# Mutating a nanobody against a plant proteinase inhibitor

The target was a proteinase inhibitor from flowering plants (Mesangiospermae).

Target sequence: MGDECQGKNSWPELVGFDGQTAAARIESENPNVNAIVVQEGFNVTTDYRCDRVWVWVSKAGKVTETPIIG

Starting nanobody, numbered sequentially along the chain: EVQLVESGGGLVQPGGSLRLSCAASGFTSSIYVMAWFRQAPGKEREGVSGIDTGHGILYYADSVKGRFTISSDNAKNTVYLQMNSLRPEDTAVYYCARGDSTEYRGVLESDMAYWGKGTLVTVSS

The two are predicted to dock like this:
């Protein structure tokens, strides 16, 4: 599991950032992931993926929790 | 030139079903995010369900998961919302919305570039 998730895996410094800005920075810092912005209130898949980072945002579009690989 | 048109709303009894359609025209990209939002009287508009064709992701609000199913027919440029087991609290004007940037990733209401005019769903006994 850990051997498949290469590179930076957590972005606590992006909480409060604009979601699209955060997503672009995540993908720049780890080219192996897709950073996907999602507004709070939606359900997403519960599977674990090394190529995905969920960027949870408020209705105002600001990151509400630490983005992490999963 | 670009247009989103919702249809399929109406009056239904609790426990009933409706299928909403969102027909899109004038769009040139096959990669997009499209989503359904709803607004009940006196409440903020809220997300219901979404589809991201670029990443193959379906989104559902907690309140509708298991009852509503989003799907698309790319040949008809139409996204559907099948609403089963309808409840009075599902009563709202339902809007379809679409992002139109190939750089857009995910579902966020404020990032939706195009909106339909809405279709009314009333669930009442």
């Amino acid at each position: 599991m850990g051997d498949e998730c290469q590179g930076k895996n957590s972005w606590p410094e992006l909480v409060g950032f604009d979601g699209q800005t955060a997503a672009a920075r995540i993908e720049s810092e780890n080219p192996n992931v897709n950073a996907i912005v999602v507004q709070e209130g939606f359900n997403v898949t519960t599977d674990y993926r090394c190529d995905r980072v969920w960027v949870w945002v408020s209705k105002a579009g600001k990151v509400t929790e630490t983005p992490i690989i999963g | 030139e670009v247009q989103l048109v919702e249809s399929g709303g109406g009056l239904v009894q609790p426990g009933g079903s409706l299928r909403l359609s969102c027909a899109a025209s004038g769009f040139t990209s096959s990669i997009y995010v499209m989503a359904w939002f709803r607004q009940a009287p006196g409440k903020e508009r809220e997300g219901v369900s979404g589809i991201d064709t670029g990443h193959g992701i379906l989104y559902y609000a907690d309140s509708v998961k298991g009852r509503f199913t989003i799907s698309s027919d790319n040949a008809k440029n139409t996204v559907y919302l099948q609403m089963n087991s309808l409840r009075p609290e599902d009563t709202a004007v339902y809007y379809c919305a679409r992002g139109d940037s190939t750089e857009y990733r995910g579902v966020l209401e404020s990032d939706m570039a195009y909106w339909g005019k809405g279709t009314l769903v009333t669930v009442s006994s």

All structures and changes in binding were predicted, not measured.

## Y59L

The predicted outcome of Y59L was no real change in binding. The binder's Tyr59, in CDR2, had rested against the target's Val38, Phe42 and Val44. Leucine lost Val44 but kept the others, suggesting that a smaller hydrophobic side chain could serve this greasy patch. The starting sequence remained the working design.

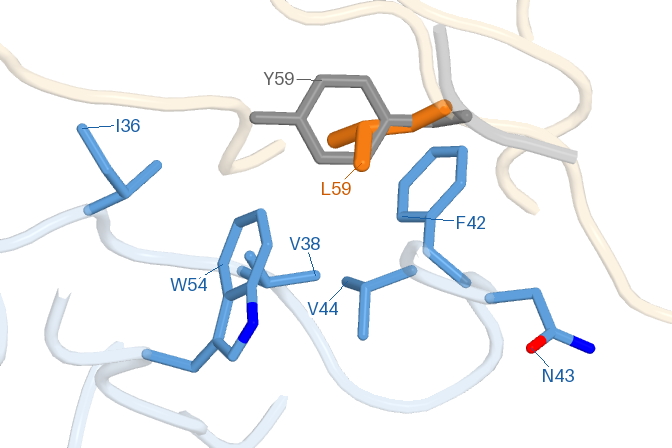
Y59L beside the target's Val38, Phe42 and Val44, with the old side chain gray, the new one orange and target residues blue. Throughout, dashed lines are the polar contacts of just the one model drawn; the description keeps to bonds found in a majority of the models.

## Y59V and E103Y

With Y59V and E103Y, the binder's predicted grip stayed about as it was. Val59 reached only the target's Phe42, while CDR3 position 103 grazed the target's Gln20 as either glutamate or tyrosine. Neither mutation was kept.

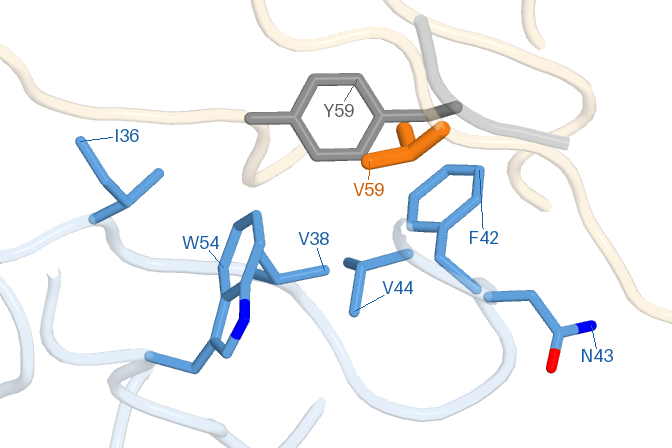
Y59V with the target's Val38, Phe42 and Val44.

## G50F and S110Y

Together, G50F and S110Y sharply reduced predicted binding. The binder's Gly50 (CDR2) had lain just within reach of the target's Phe42, and Ser110 (CDR3) of its Lys59. The mutant could not be placed reliably on the target. Either new ring may have been too bulky, and both were dropped.

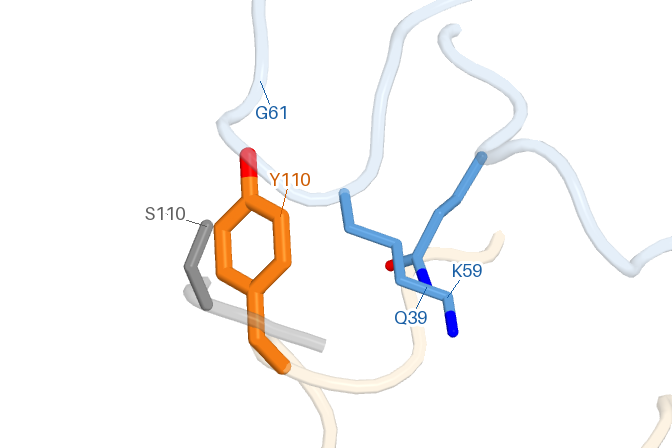
S110Y with the target's Gln39, Lys59 and Gly61.

## G106I

G106I was a probable impairment to binding. Gly106 in CDR3 had skimmed the target's strand at Ile36 and Val37, whereas isoleucine left the binding mode uncertain. A branched side chain may have crowded the strand or restricted the loop's backbone, so glycine stayed.

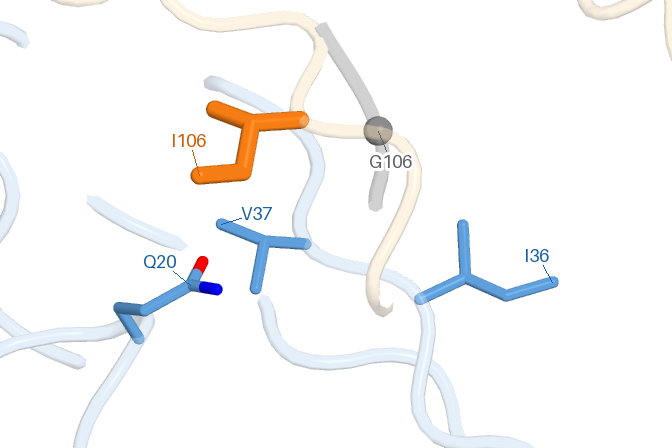
G106I with the target's Gln20, Ile36 and Val37.

## G50A and L108A

Bearing G50A and L108A, the binder was predicted to bind more strongly. Ala50, like glycine, only brushed the target's Phe42. In CDR3, Leu108 had pressed against the target's Gln39, Val57, Lys59 and Gly61, while alanine made only light contact with Val37, Gln39 and Val57. Lost packing does not explain a gain, and neither mutation was tested alone. Both entered the working design.

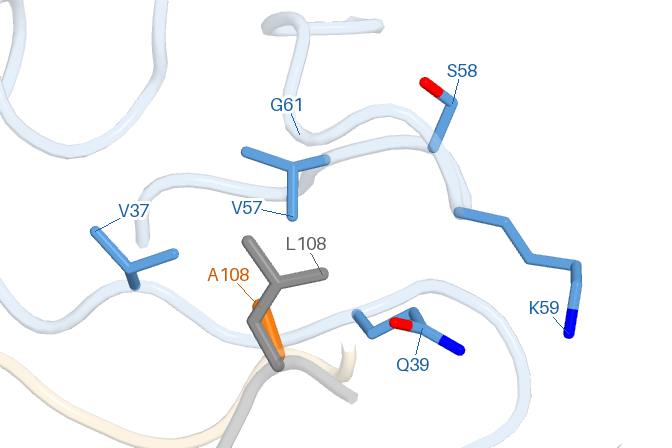
L108A with the target's Gln39, Val57, Lys59 and Gly61.

## Y59G and S110T

As for Y59G with S110T, predicted binding ended up far worse, with no trustworthy model of the complex. Glycine removed a side chain that by now also reached the target's Trp54, while threonine added a branch near its Gln39 and Lys59–Gly61 loop. An uncovered hydrophobic patch was a plausible cause, though Thr110 could have contributed. The pair was discarded.

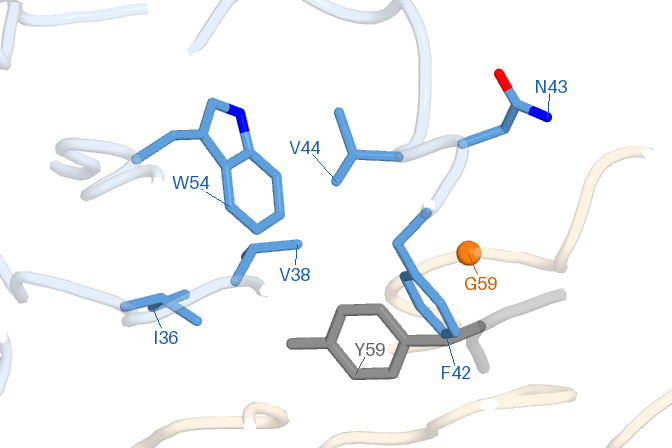
Y59G with the target's Val38, Phe42, Val44 and Trp54.

## V107A and S110A

The predicted outcome of V107A and S110A was a gain in binding. Like valine, Ala107 in CDR3 leaned on the target's Phe42 and hydrogen-bonded to the backbone of Val37 and Gln39. Those bonds used the binder's main chain and so needed no large side chain. Ala110 stayed lightly against the target's Lys59–Gly61 loop. The unchanged contacts left the gain unexplained, and both mutations joined the working design.

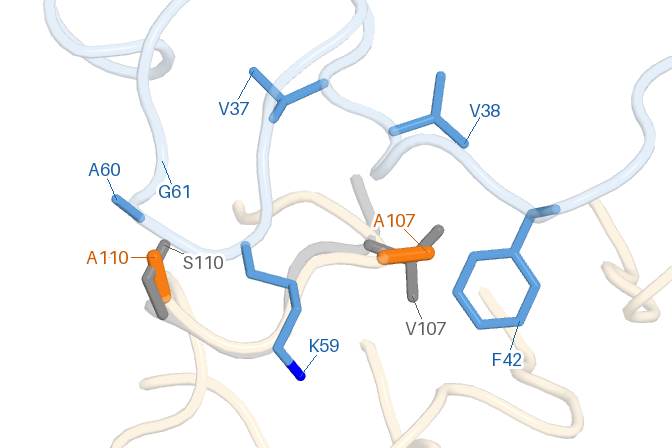
V107A and S110A with the target's Val37, Phe42, Lys59 and Gly61.

## Y59L and E109Y

Y59L and E109Y greatly loosened the binder's predicted grip. Leu59 gave up the target's Trp54. In CDR3, Tyr109 kept a backbone hydrogen bond to the target's Gln39 but lost glutamate's salt bridge to Lys59, which the binder's framework Glu44 engaged instead. Y59L had been tolerated in the starting design, so suspicion fell on E109Y, although the background had changed. Neither was retained.

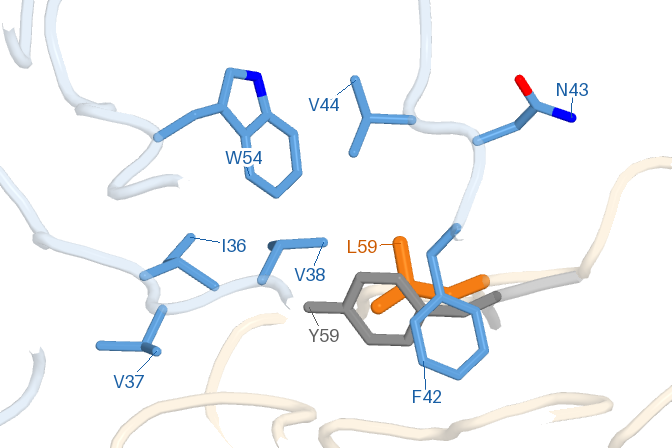
Y59L with the target's Val38, Phe42, Val44 and Trp54.

## Y59K and E109S

Y59K with E109S cut predicted binding severely, leaving no dependable placement. Lysine brought a charge to the binder position facing the hydrophobic patch, and serine removed the acid that had paired with the target's Lys59. Either could have been costly, and the working design stood.

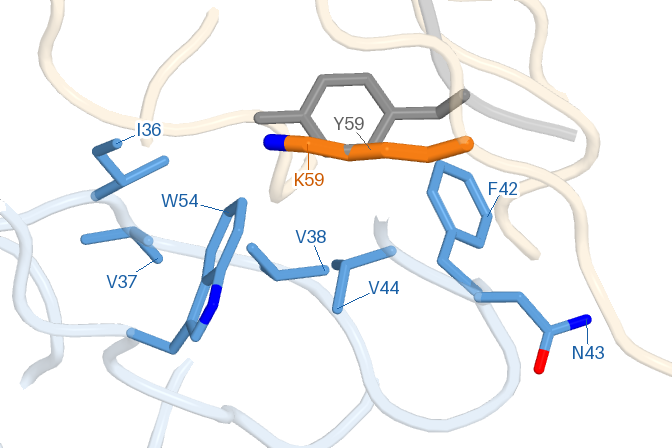
Y59K with the target's Val38, Phe42, Val44 and Trp54.

## A107I and A108F

A107I with A108F was, by prediction, a major impairment. Ile107 preserved alanine's contacts. Where Ala108 had rested on the target's Gln39, phenylalanine also reached Val37, Val57 and Gly61, but the binder's Asp111 stopped packing against the target's Gln20. The extra bulk may have shifted CDR3 despite adding contact, so both alanines stayed.

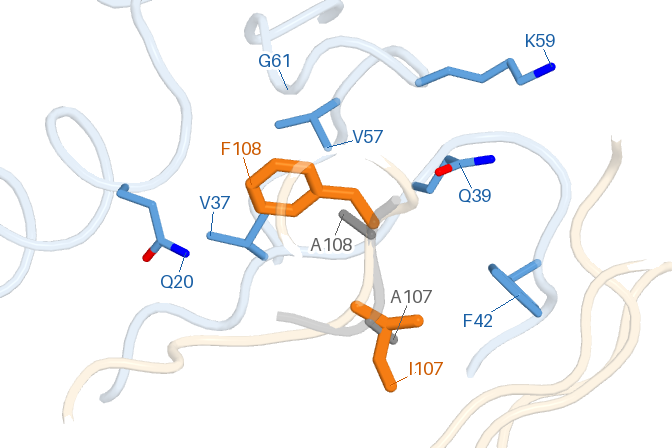
A107I and A108F with the target's Val37, Gln39, Phe42 and Val57.

## Y59F and A107E

Carrying Y59F and A107E, the binder was expected to bind much less strongly. Phe59 reproduced tyrosine's packing. Glu107 gained contact with the target's Val38 but lost the backbone bond to Gln39, and placed a charge beside Phe42. That made A107E the likelier cause, though it was not isolated. Both were rejected.

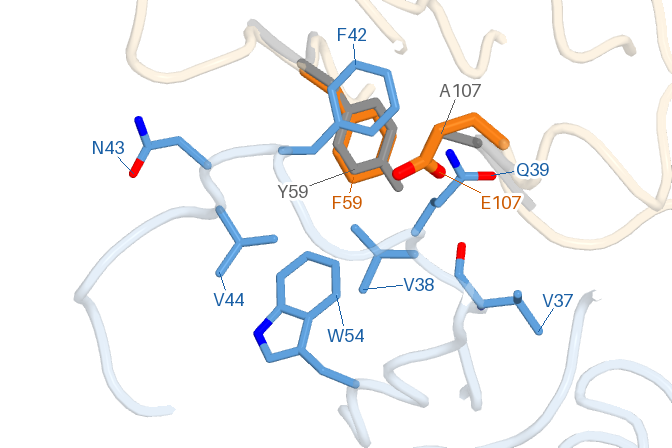
Y59F and A107E with the target's Val38, Gln39, Phe42 and Trp54.

## Y104W and G106F

With Y104W and G106F, modelled binding ended up far weaker. Tyr104 in CDR3 had lain against the target's helix at Ala23 and Glu27, but tryptophan found no stable contact. Phe106 pressed on the target's Gln20 and Val37, which glycine had only skimmed. As with isoleucine, bulk at 106 may have disturbed the loop. Neither was carried forward.

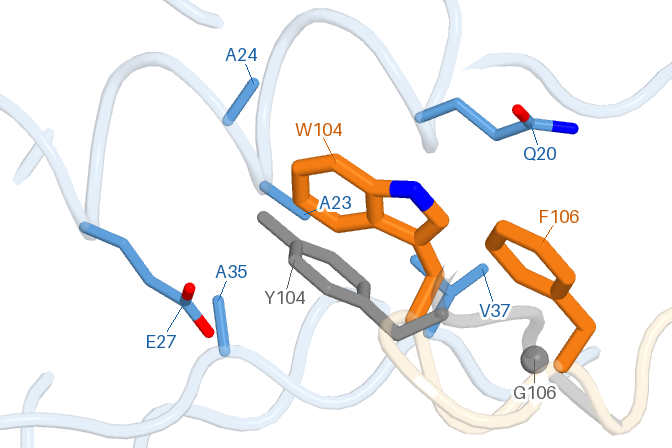
Y104W and G106F with the target's Gln20, Ala23, Glu27 and Val37.

## Y59R and Y104N

The predicted outcome of Y59R and Y104N was a large loss of binding. Arg59 kept the target's Phe42 and Val44 but lost Val38 and Trp54, while Asn104 left Ala23 and Glu27 and only grazed Gln20. Salt bridges appeared from the binder's Glu44 and Arg105 to the target's Lys59 and Glu27, respectively, but apparently could not replace the packing. Both tyrosines stayed.

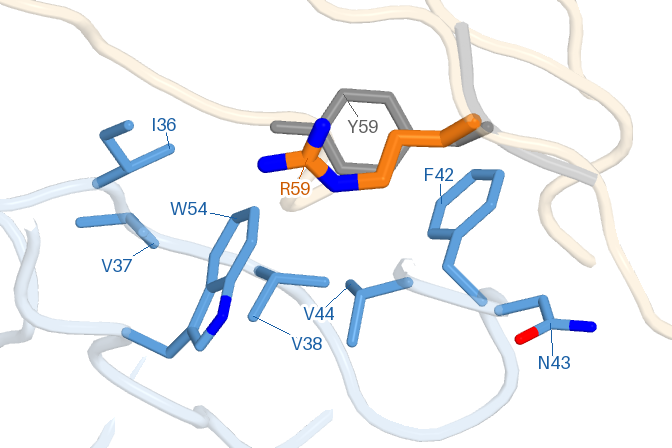
Y59R with the target's Val38, Phe42, Val44 and Trp54.

## R105V and A107I

R105V and A107I loosened the predicted grip drastically, and no convincing complex emerged. Arg105 in CDR3, salt-bridged to the target's Glu27 at the start, only brushed Gln20 in the working design. Valine and isoleucine both branch close to the main chain, which may have hindered the loop's approach to the target's strand. The pair was dropped.

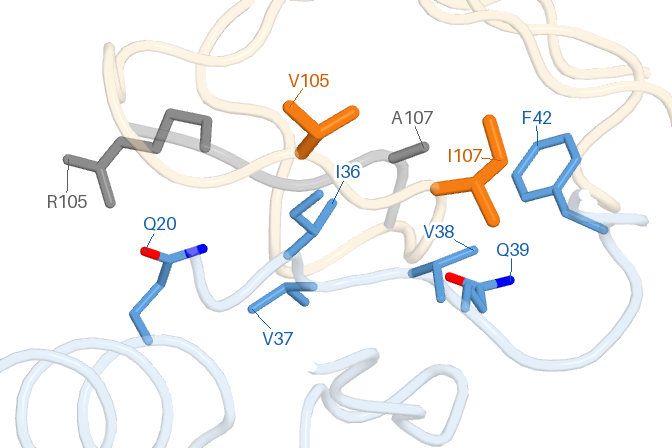
R105V and A107I laid onto the earlier design's pose, with the target's Gln20, Val37, Gln39 and Phe42.

## I57W and R105Y

I57W with R105Y reduced predicted binding. In CDR2, Trp57 kept isoleucine's packing on the target's Ile36 and Trp54 and added Arg52. Tyr105 made only glancing contact with the target's Gln20, Ile36 and Val37. These contacts did not account for the loss, and the working design was unchanged.

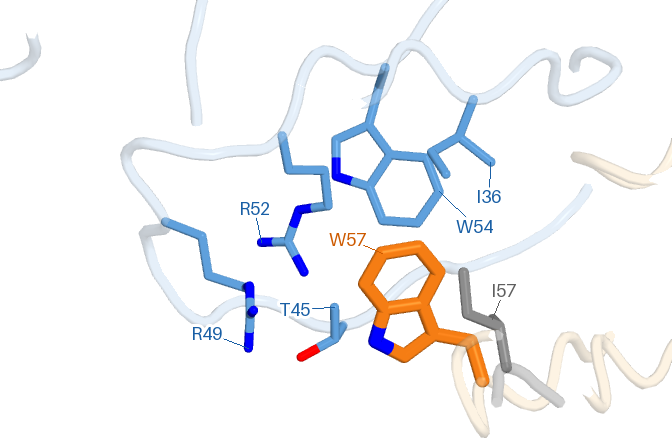
I57W with the target's Ile36, Arg52 and Trp54.

## R105G

R105G was a probable improvement in binding. Glycine itself only skimmed the target's Gln20, Ile36 and Val37, but its neighbours Tyr104 and Gly106 each gained a backbone hydrogen bond to Val37. Glycine's flexibility probably let CDR3 settle against the strand. The mutation was kept, even though it brought the binder's Glu103 near the target's like-charged Glu27.

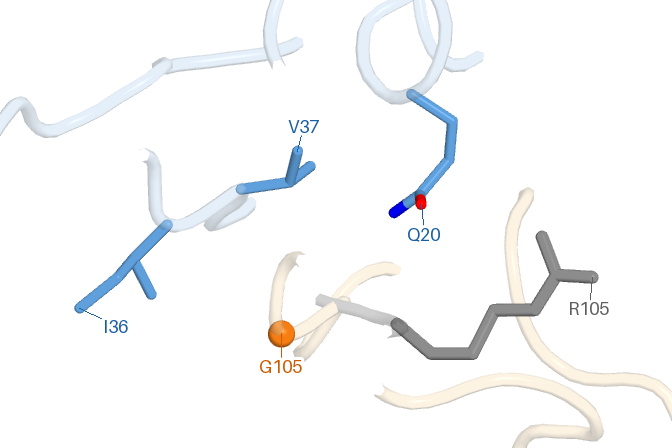
R105G with the target's Gln20, Ile36 and Val37.

## What this target wants from a binder

The best design combined G50A, R105G, V107A, L108A and S110A. It had a confidently modelled interface and was predicted to bind far better than the start.

Final sequence: EVQLVESGGGLVQPGGSLRLSCAASGFTSSIYVMAWFRQAPGKEREGVSAIDTGHGILYYADSVKGRFTISSDNAKNTVYLQMNSLRPEDTAVYYCARGDSTEYGGAAEADMAYWGKGTLVTVSS

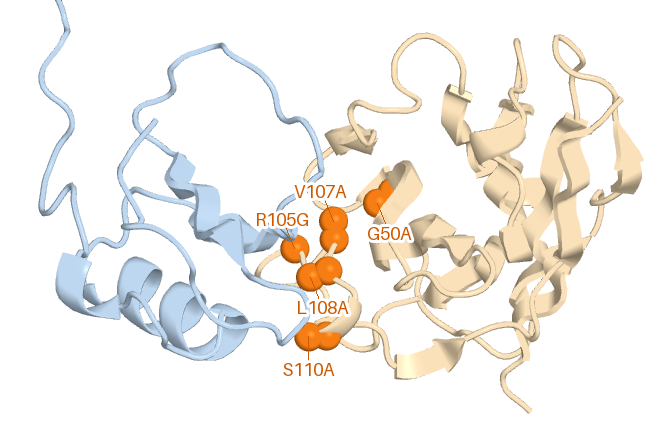
The final complex, with the target pale blue, the binder pale orange and side chains that differ from the start as orange spheres.

The predictions favored a CDR3 whose main chain paired with the target's strand at Val37 and Gln39. That meant small residues: glycine at binder positions 105 and 106, and alanine at 107, 108 and 110, as well as at nearby 50 in CDR2. The alanines arrived in pairs, so their individual worth remained unknown.

Around that loop, the favored designs kept Tyr104 on the target's helix, Glu109 paired with the target's Lys59, and Ile57 against its Ile36 and Trp54. Binder position 59 suited a hydrophobic side chain over the target's Val38, Phe42 and Val44. Tyrosine was retained there, though leucine and valine were tolerated early on. Hydrogen bonds from the binder's Arg45 to the target's Lys59, Tyr60 and Asp62 to Asn43, and Asp111 to Gln20 rounded out the interface.

The predictions argued against added bulk at binder positions 105–108, charge at 107, charge or glycine at 59, and replacing Tyr104 or Glu109, though most of this evidence came from double mutants. Against this target, they favored a close backbone fit over extra side-chain contact.